# Designing an antibody Fv against a TerB family protein

The target is a TerB family tellurite resistance protein from Cyanobacteriota.

Target sequence: MTTQVLSSPPALDEMFAHVWTAGHLTRDERKTLMSVVLSSTLSAEEKEVLDRIFHAVRRGWLKILD

Starting Fv, with VH and VL each numbered sequentially: VH: QVQLQESGPGLVKPSETLSLTCTVSGGFDPKVRQLWGWIRQPPGKGLEWIGSIGKARLTEYNPSLKSRVTISVDTSKNQFSLKMNSMTAADTAVYYCARSEYRRDYSGSYKYYFLIDYWGQGTLVTVSS VL: QSALTQPPSVSGAPGQRVAISCTGSSANINPRRGVHWYQQLPRTAPKLLIYGSNKRPSGVPDRFSGSQSGTSASLVITGLQPEDEADYFCQSTGRGGLSFVFGTGTKVTVL

Predicted structure:
């Protein structure tokens, strides 16, 4: 059985909307990102979203919350 | 009350770069989930979203304009800006700055969206020799 | 990218009902995302009229209403008044929840 991430396509784009407006990643959001990365073939749109989030993390622009 | 005011040149020569600034009265509130955007309207025509900037320097741009547009923010001056390279006559338009608000809507089936709740007055930019 | 489709114009006499459609692809209009409407009076900036497909901001008369079904949305003006003569634009959040997509615009004429 594929992971529950299949019920999360709205969760990834909604998470980006939260991150875009909040400027930080929460622990739950990091778990969601990891689950998406590990679980399935990503659409081109999903890959683009993940790449931008990871880029902002690498640049230190996006704050990481625990 | 938030007020937005565009400033910049009204005339730009072909091939040159447009640079506009939007001043946000009352400043940026870091606690509110907002985007800051630019929209344009050619005379007598419709609205075209150019792009928006949120936190962490995260931007989105209209794909048709992305190669020549940069949006940036200066929180110390309560401003955000638009640069658009390689201007042509087709870029003549009224340029608006705008604030968008993120909403979660639980009143029926769950929705989330961005709505534009404040617009600047607009500034006409003419591209002419 | 692709604009949402609206009729170029609609008209009605005072007191009548007019409706404006807004149609897009499933990438641009879907049940998880609202459609918003803006009124642009002559020579002014647009102003938010309807948000979340069917909600009115404070100060917007109840003769304005909105709805969404599938990949279409509708703005209805009942009791049409001369001051309603304006351009009306729909807007959605496009593919991925990140793009802003406007409709082509509808001119409402009050006869």

Every structure here is predicted, and every binding outcome is inferred from those structures rather than measured.

1. Can a variant with VH p.Arg33Val and VL p.Leu98Glu out-bind its parent, the starting Fv? No, it is predicted to fall short and is set aside. In the parent, VH Arg33 hydrogen-bonds to target His18 and Thr21, while VL Leu98 rests against target Phe16 and Trp20. The variant cannot be placed reliably, but valine lacks a hydrogen-bonding side chain, and glutamate probably suits the aromatic patch poorly.

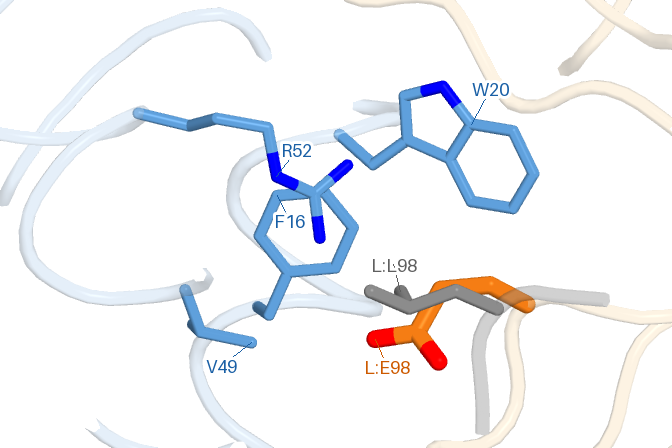
VL p.Leu98Glu near target Phe16 and Trp20, with the old side chain gray, the new one orange and target residues blue. Dashes in these pictures mark polar contacts in a single prediction; only those that persist from model to model count as bonds in the text.

2. Do VH p.Leu58Gly, VH p.Thr59Gly and VL p.Arg33Tyr damage binding? They do: predicted binding suffers badly, and the parent stays. No dependable complex emerges. Glycine removes the VH Leu58 side chain that meets target Val19 and Trp20, and tyrosine cannot keep VL Arg33's salt bridge to target Asp13. VH Thr59 only grazes the target, but consecutive glycines may loosen its loop.

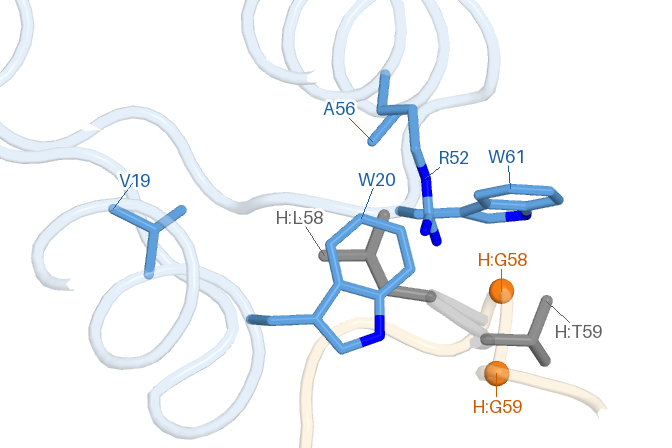
VH p.Leu58Gly and p.Thr59Gly near target Val19, Trp20 and Arg52.

3. With VH p.Ser52Asp, VH p.Tyr112Lys and VL p.Leu98Ile, what is the direction of any change in binding? No clear change is predicted, so the parent is kept. VH Lys112 trades tyrosine's hydrogen bond and packing for a salt bridge to target Asp13, while VH Tyr110 loses target Glu14. VL Ile98 still meets target Phe16 and Trp20, and VH 52 makes no lasting contact either way.

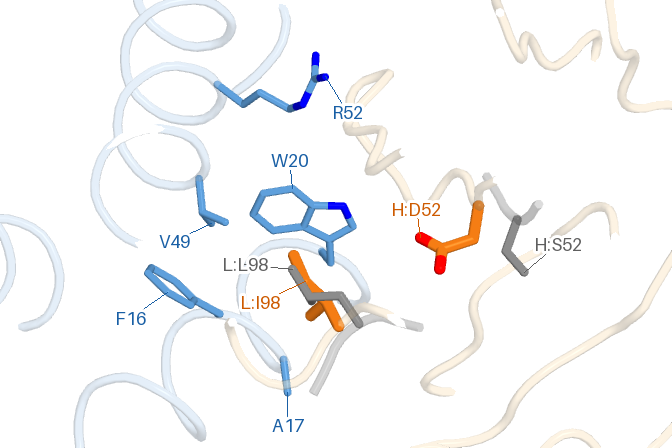
VL p.Leu98Ile and VH p.Ser52Asp with target Phe16, Ala17 and Trp20.

4. Is the variant with VH p.Ala56Pro, VL p.Arg32Asn and VL p.Arg33Lys better, worse or tied? It is predicted to be far worse and is dropped. Its placement is uncertain. Proline may distort the loop where VH Ala56 meets target Trp61 and Leu62, and the two VL arginines being replaced form salt bridges to target Glu14 and Asp13.

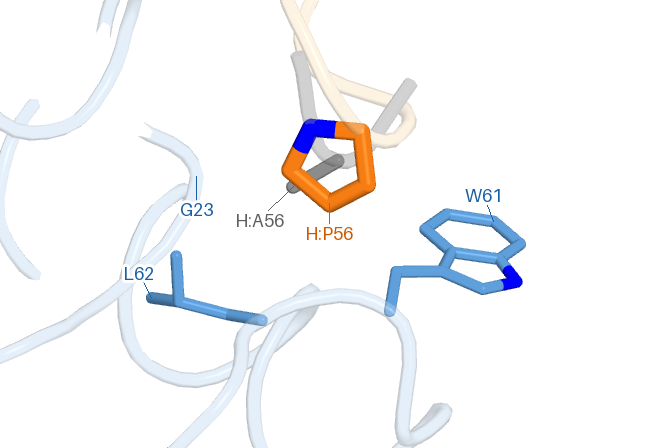
VH p.Ala56Pro, overlaid on the parent's pose, near target Gly23, Trp61 and Leu62.

5. Which way does binding move with VH p.Leu58Lys and VL p.Leu98Gln? Sharply downward in the prediction, so both leucines stay. Each touches target Trp20 in the parent. The variant yields no trustworthy structure, but charged or polar side chains plausibly make a poor cover for that large ring.

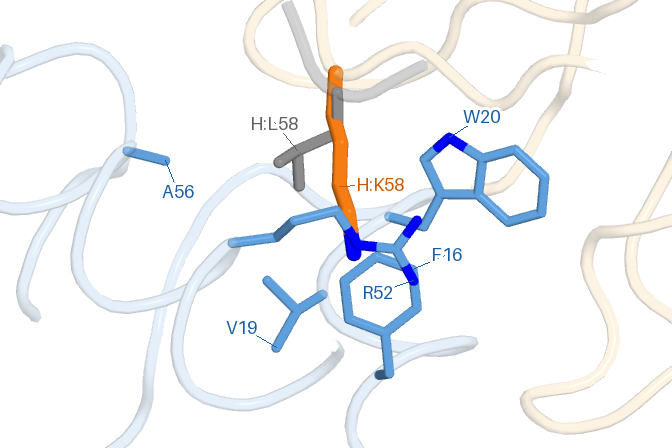
VH p.Leu58Lys, overlaid on the parent's pose, near target Val19, Trp20 and Arg52.

6. Can VH p.Arg33Glu, p.Ala56Leu, p.Leu58Arg and p.Arg104Trp together beat the parent? No, predicted binding falls far short, and none is kept. With no reliable complex, the cause is open. Losing VH Arg104's salt bridge to target Glu14 could matter, as could reversing the charge beside target His18 or adding one beside target Val19 and Trp20.

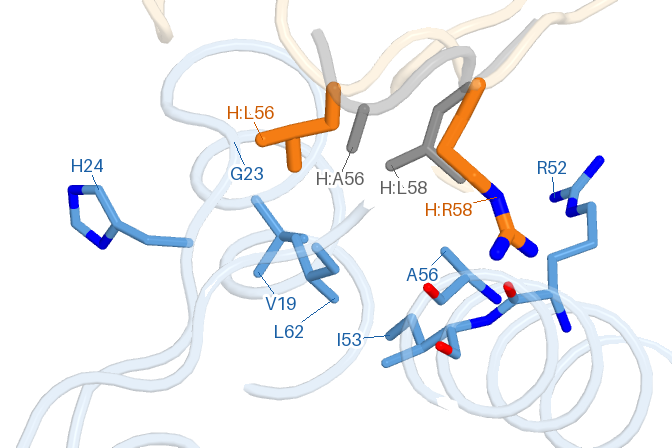
VH p.Leu58Arg and p.Ala56Leu, overlaid on the parent's pose, near target Val19, Arg52 and Leu62.

7. Do VH p.Tyr112Phe and VL p.Gly96Ser harm binding? They don't: predicted binding improves greatly, and this variant becomes the parent. VH Phe112 still lies against target Asp13 and Glu14, without tyrosine's hydrogen bond. Where glycine only brushes target Asp13, VL Ser96 meets target Phe16 and hydrogen-bonds to Glu45 through both backbone and side chain, although VL Arg95 loses its salt bridge to that glutamate. The closer CDR-L3 fit may help, but neither replacement is tested alone.

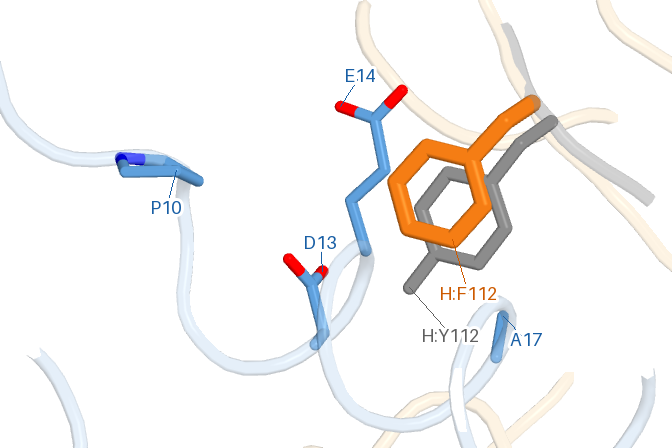
VH p.Tyr112Phe near target Asp13, Glu14 and Ala17.

8. In what direction, if any, do VH p.Ala56His and VH p.Phe112Lys shift binding? Downward: predicted binding deteriorates severely, and the parent stands. The variant finds no convincing position. Histidine may crowd the spot where VH Ala56 meets target Gly23, Trp61 and Leu62. Lysine removes the ring lying on target Asp13 and Glu14, though it is tolerated in variant 3.

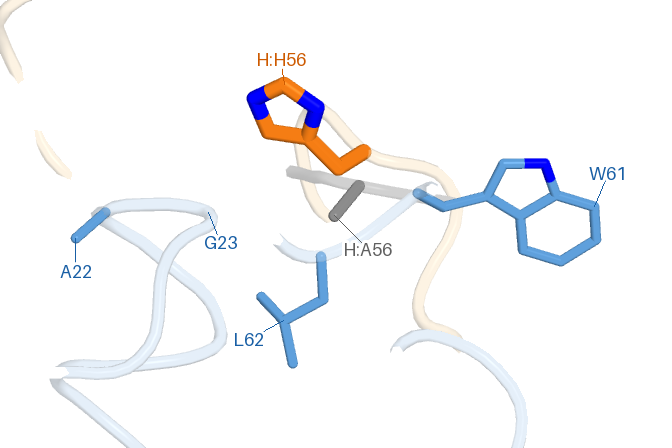
VH p.Ala56His, overlaid on the parent's pose, near target Gly23, Trp61 and Leu62.

9. Does combining VH p.Lys55Arg, VH p.Phe112Tyr, VL p.Arg95Lys and VL p.Ser96Thr come out better, worse or even? Better, by prediction, and all four are carried forward. VH Arg55 keeps the backbone hydrogen bond with target Trp20 and adds a bond to the Thr21 backbone, while VH Tyr112 regains its bond to target Asp13. VL Lys95 and Thr96 give up hydrogen bonds to target Glu45, but lysine reaches target Ser43, and threonine extends its packing to target Glu46 and Val49, perhaps through its extra methyl group.

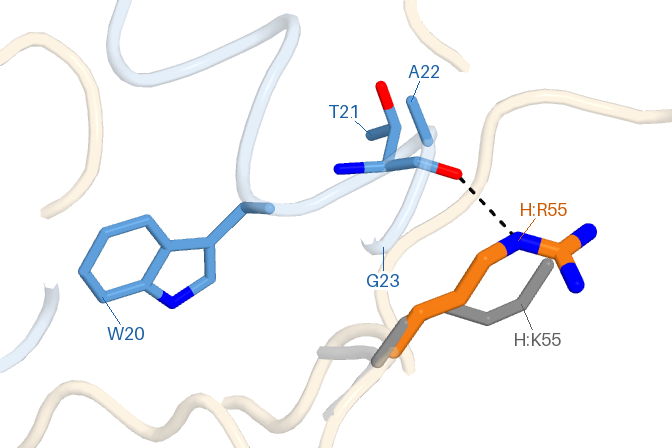
VH p.Lys55Arg near target Trp20, Thr21, Ala22 and Gly23.

10. Where does binding go with VH p.Arg33Ser, VH p.Arg55Ile and VL p.Thr96Leu? Downward in the model, so the parent is unchanged. Both new VH residues merely skim the region around target Thr21 that the arginines press against, and the backbone bonds from VH 55 and 58 to target Trp20 disappear. VL Leu96 loses target Val49. A salt bridge gained between VH Arg104 and target Glu14 apparently does not compensate.

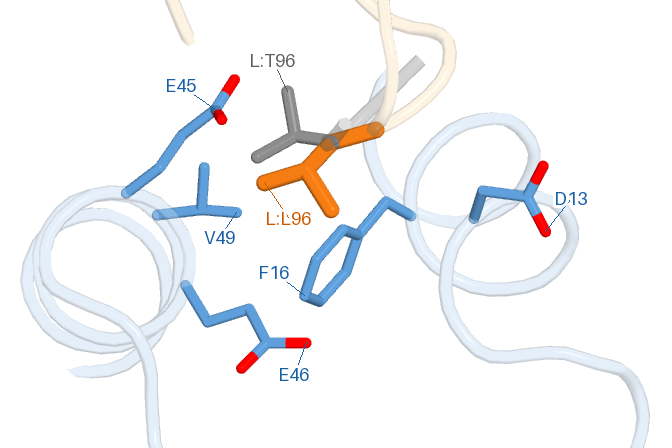
VL p.Thr96Leu near target Phe16, Glu45, Glu46 and Val49.

11. Can a variant with VH p.Arg55Gln, VH p.Leu58His, VL p.Arg32Tyr and VL p.Thr96Ser out-bind the parent? No, it is predicted to bind far less well and is discarded. Its contacts cannot be read with confidence. VL Ser96 is accommodated in variant 7, and VL Arg32 hardly reaches the target in this parent, so suspicion leans toward the VH replacements, both at positions that grip target Trp20.

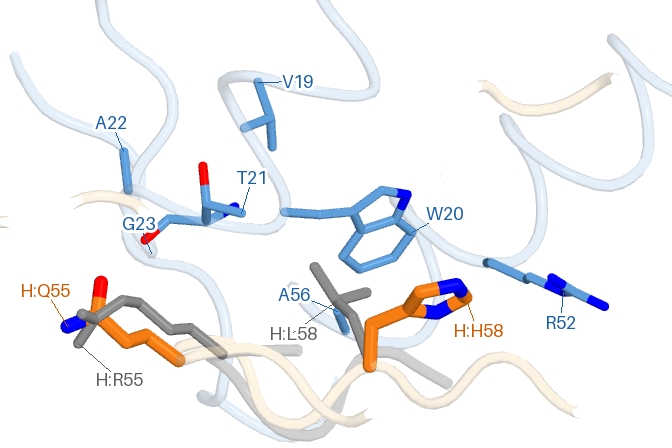
VH p.Leu58His and p.Arg55Gln near target Val19, Trp20 and Thr21.

12. Do VH p.Leu35Phe and VL p.Leu98Ile weaken binding? They do: predicted binding suffers heavily, and neither is kept. Both parent leucines touch target Trp20. No reliable structure results, but since VL Ile98 is tolerated in variant 3, crowding by the larger VH Phe35 is a reasonable guess.

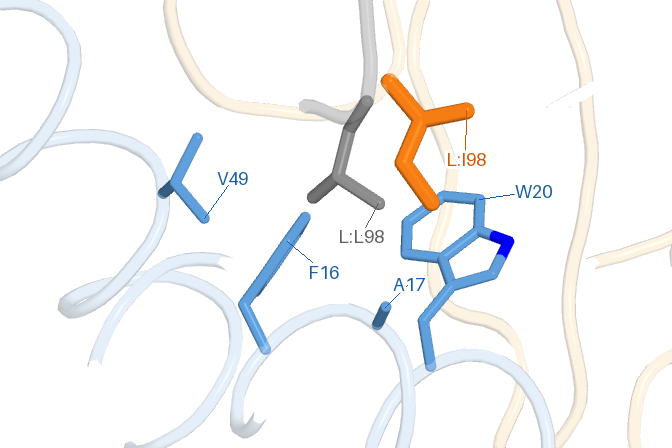
VL p.Leu98Ile near target Phe16, Trp20 and Val49.

13. What change in binding, if any, follows VH p.Leu58Gln, VH p.Glu60Tyr and VL p.Leu98Trp? A steep decline is predicted, and the parent remains. The binding geometry is unresolved. Glutamine brings polarity toward target Val19 and Trp20, tyrosine forfeits a salt bridge to target Arg52, and tryptophan may overfill leucine's place among target Phe16, Trp20 and Val49.

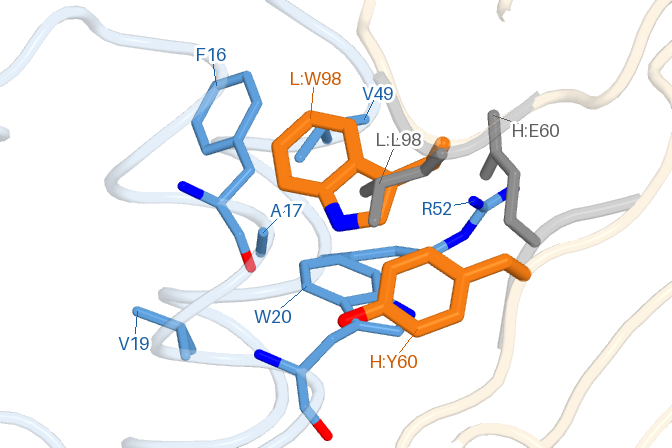
VL p.Leu98Trp and VH p.Glu60Tyr, overlaid on the parent's pose, near target Phe16, Trp20 and Arg52.

14. Is the variant with VH p.Leu58Trp, VL p.Lys95Met and VL p.Leu98Asn better, worse or level? Far worse in the prediction, so it is dropped. VH Trp58 reaches further than leucine, adding target Phe16, Ile53 and Trp61 among others, yet VH Arg55 loses its hydrogen bonds to target Trp20 and Thr21. VL Asn98 loses target Trp20 and Val49, and VL Met95 loses target Ser43 and Glu46. Broader contact at one position need not improve the whole interface.

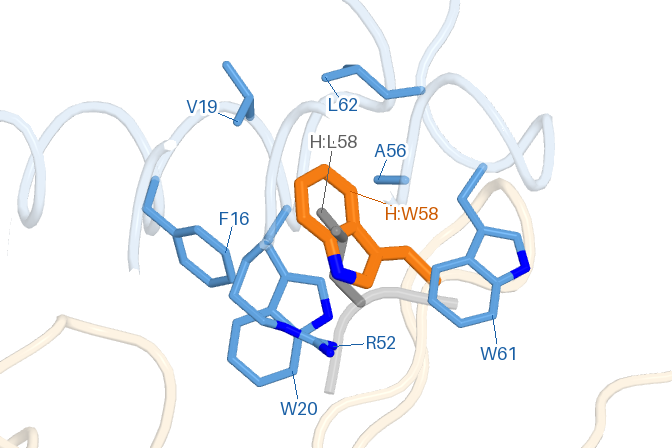
VH p.Leu58Trp near target Phe16, Val19, Trp20 and Trp61.

15. Which way does binding move with VH p.Glu60Thr, VH p.Tyr112Phe and VL p.Ser99His? Upward, as modelled, making this variant the parent. VH Thr60 exchanges the salt bridge to target Arg52 for packing against Trp20, while VH Arg57 and Thr59 now hydrogen-bond to that arginine. Unlike serine, VL His99 engages the target, resting on Glu45 and hydrogen-bonding to Glu48. VH Phe112 keeps its packing but drops the bond to target Asp13. Together, the gains seem to outweigh the losses.

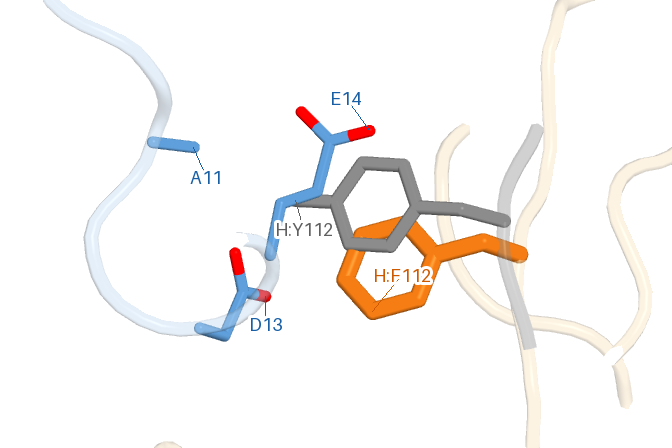
VH p.Tyr112Phe near target Ala11, Asp13 and Glu14.

16. Can VH p.Phe112Glu with VL p.Gly94Gln outdo the parent? No, predicted binding falls far short, and the parent is retained. VH Glu112 still touches target Glu14 but loses Asp13, plausibly through repulsion between acids. The hydrogen bonds from VH Arg57 and Thr59 to target Arg52 also vanish. VL 94 only grazes target Glu45 with either residue.

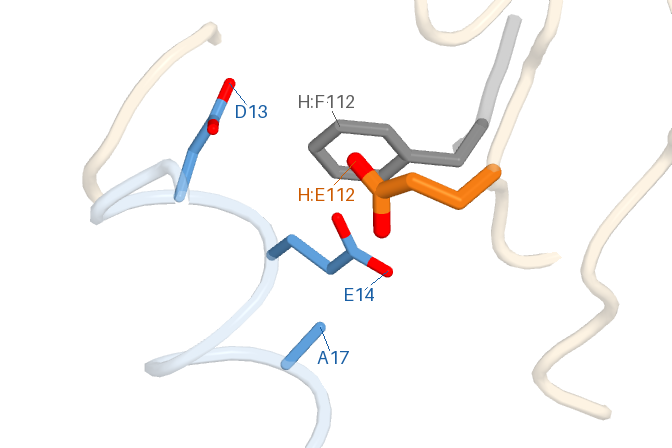
VH p.Phe112Glu near target Asp13, Glu14 and Ala17.

The best design overall is variant 15, which is predicted to bind far better than the starting Fv. It carries VH p.Lys55Arg, p.Glu60Thr and p.Tyr112Phe, with VL p.Arg95Lys, p.Gly96Thr and p.Ser99His.

Its sequence: VH: QVQLQESGPGLVKPSETLSLTCTVSGGFDPKVRQLWGWIRQPPGKGLEWIGSIGRARLTTYNPSLKSRVTISVDTSKNQFSLKMNSMTAADTAVYYCARSEYRRDYSGSYKFYFLIDYWGQGTLVTVSS VL: QSALTQPPSVSGAPGQRVAISCTGSSANINPRRGVHWYQQLPRTAPKLLIYGSNKRPSGVPDRFSGSQSGTSASLVITGLQPEDEADYFCQSTGKTGLHFVFGTGTKVTVL

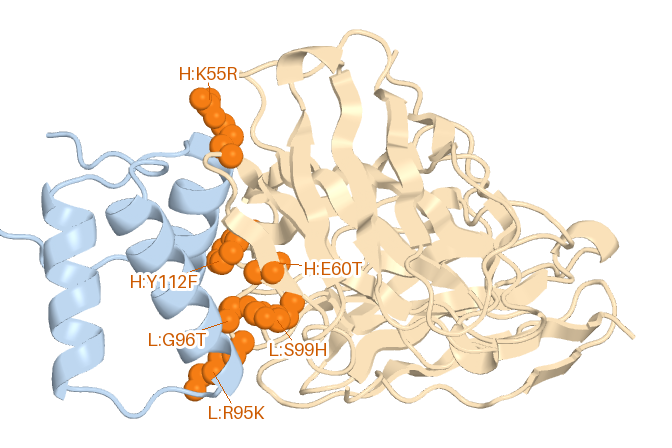
The whole final complex, with the target pale blue, the binder pale orange and side chains that differ from the start as orange spheres.

The predictions favor medium-sized hydrophobic side chains around target Phe16, Val19, Trp20 and Val49, supplied by VH Leu35, VH Leu58 and VL Leu98. Backbone hydrogen bonds from VH Arg55 and Leu58 hold target Trp20, while small VH Ala56 fits beside target Gly23 and Leu62.

Around this core, they favor an aromatic ring at VH 112 and arginines at VL 32 and 33 facing target Asp13 and Glu14. Serine or threonine at VL 96 and histidine at VL 99 appear to suit the target helix bearing Glu45 and Glu48, and threonine at VH 60 adds contact with target Trp20.

The predictions disfavor variants that put charged, polar or oversized residues in place of the core leucines, enlarge VH 56, or set an acid at VH 112. Because every variant combines replacements, these preferences for single positions remain inferences.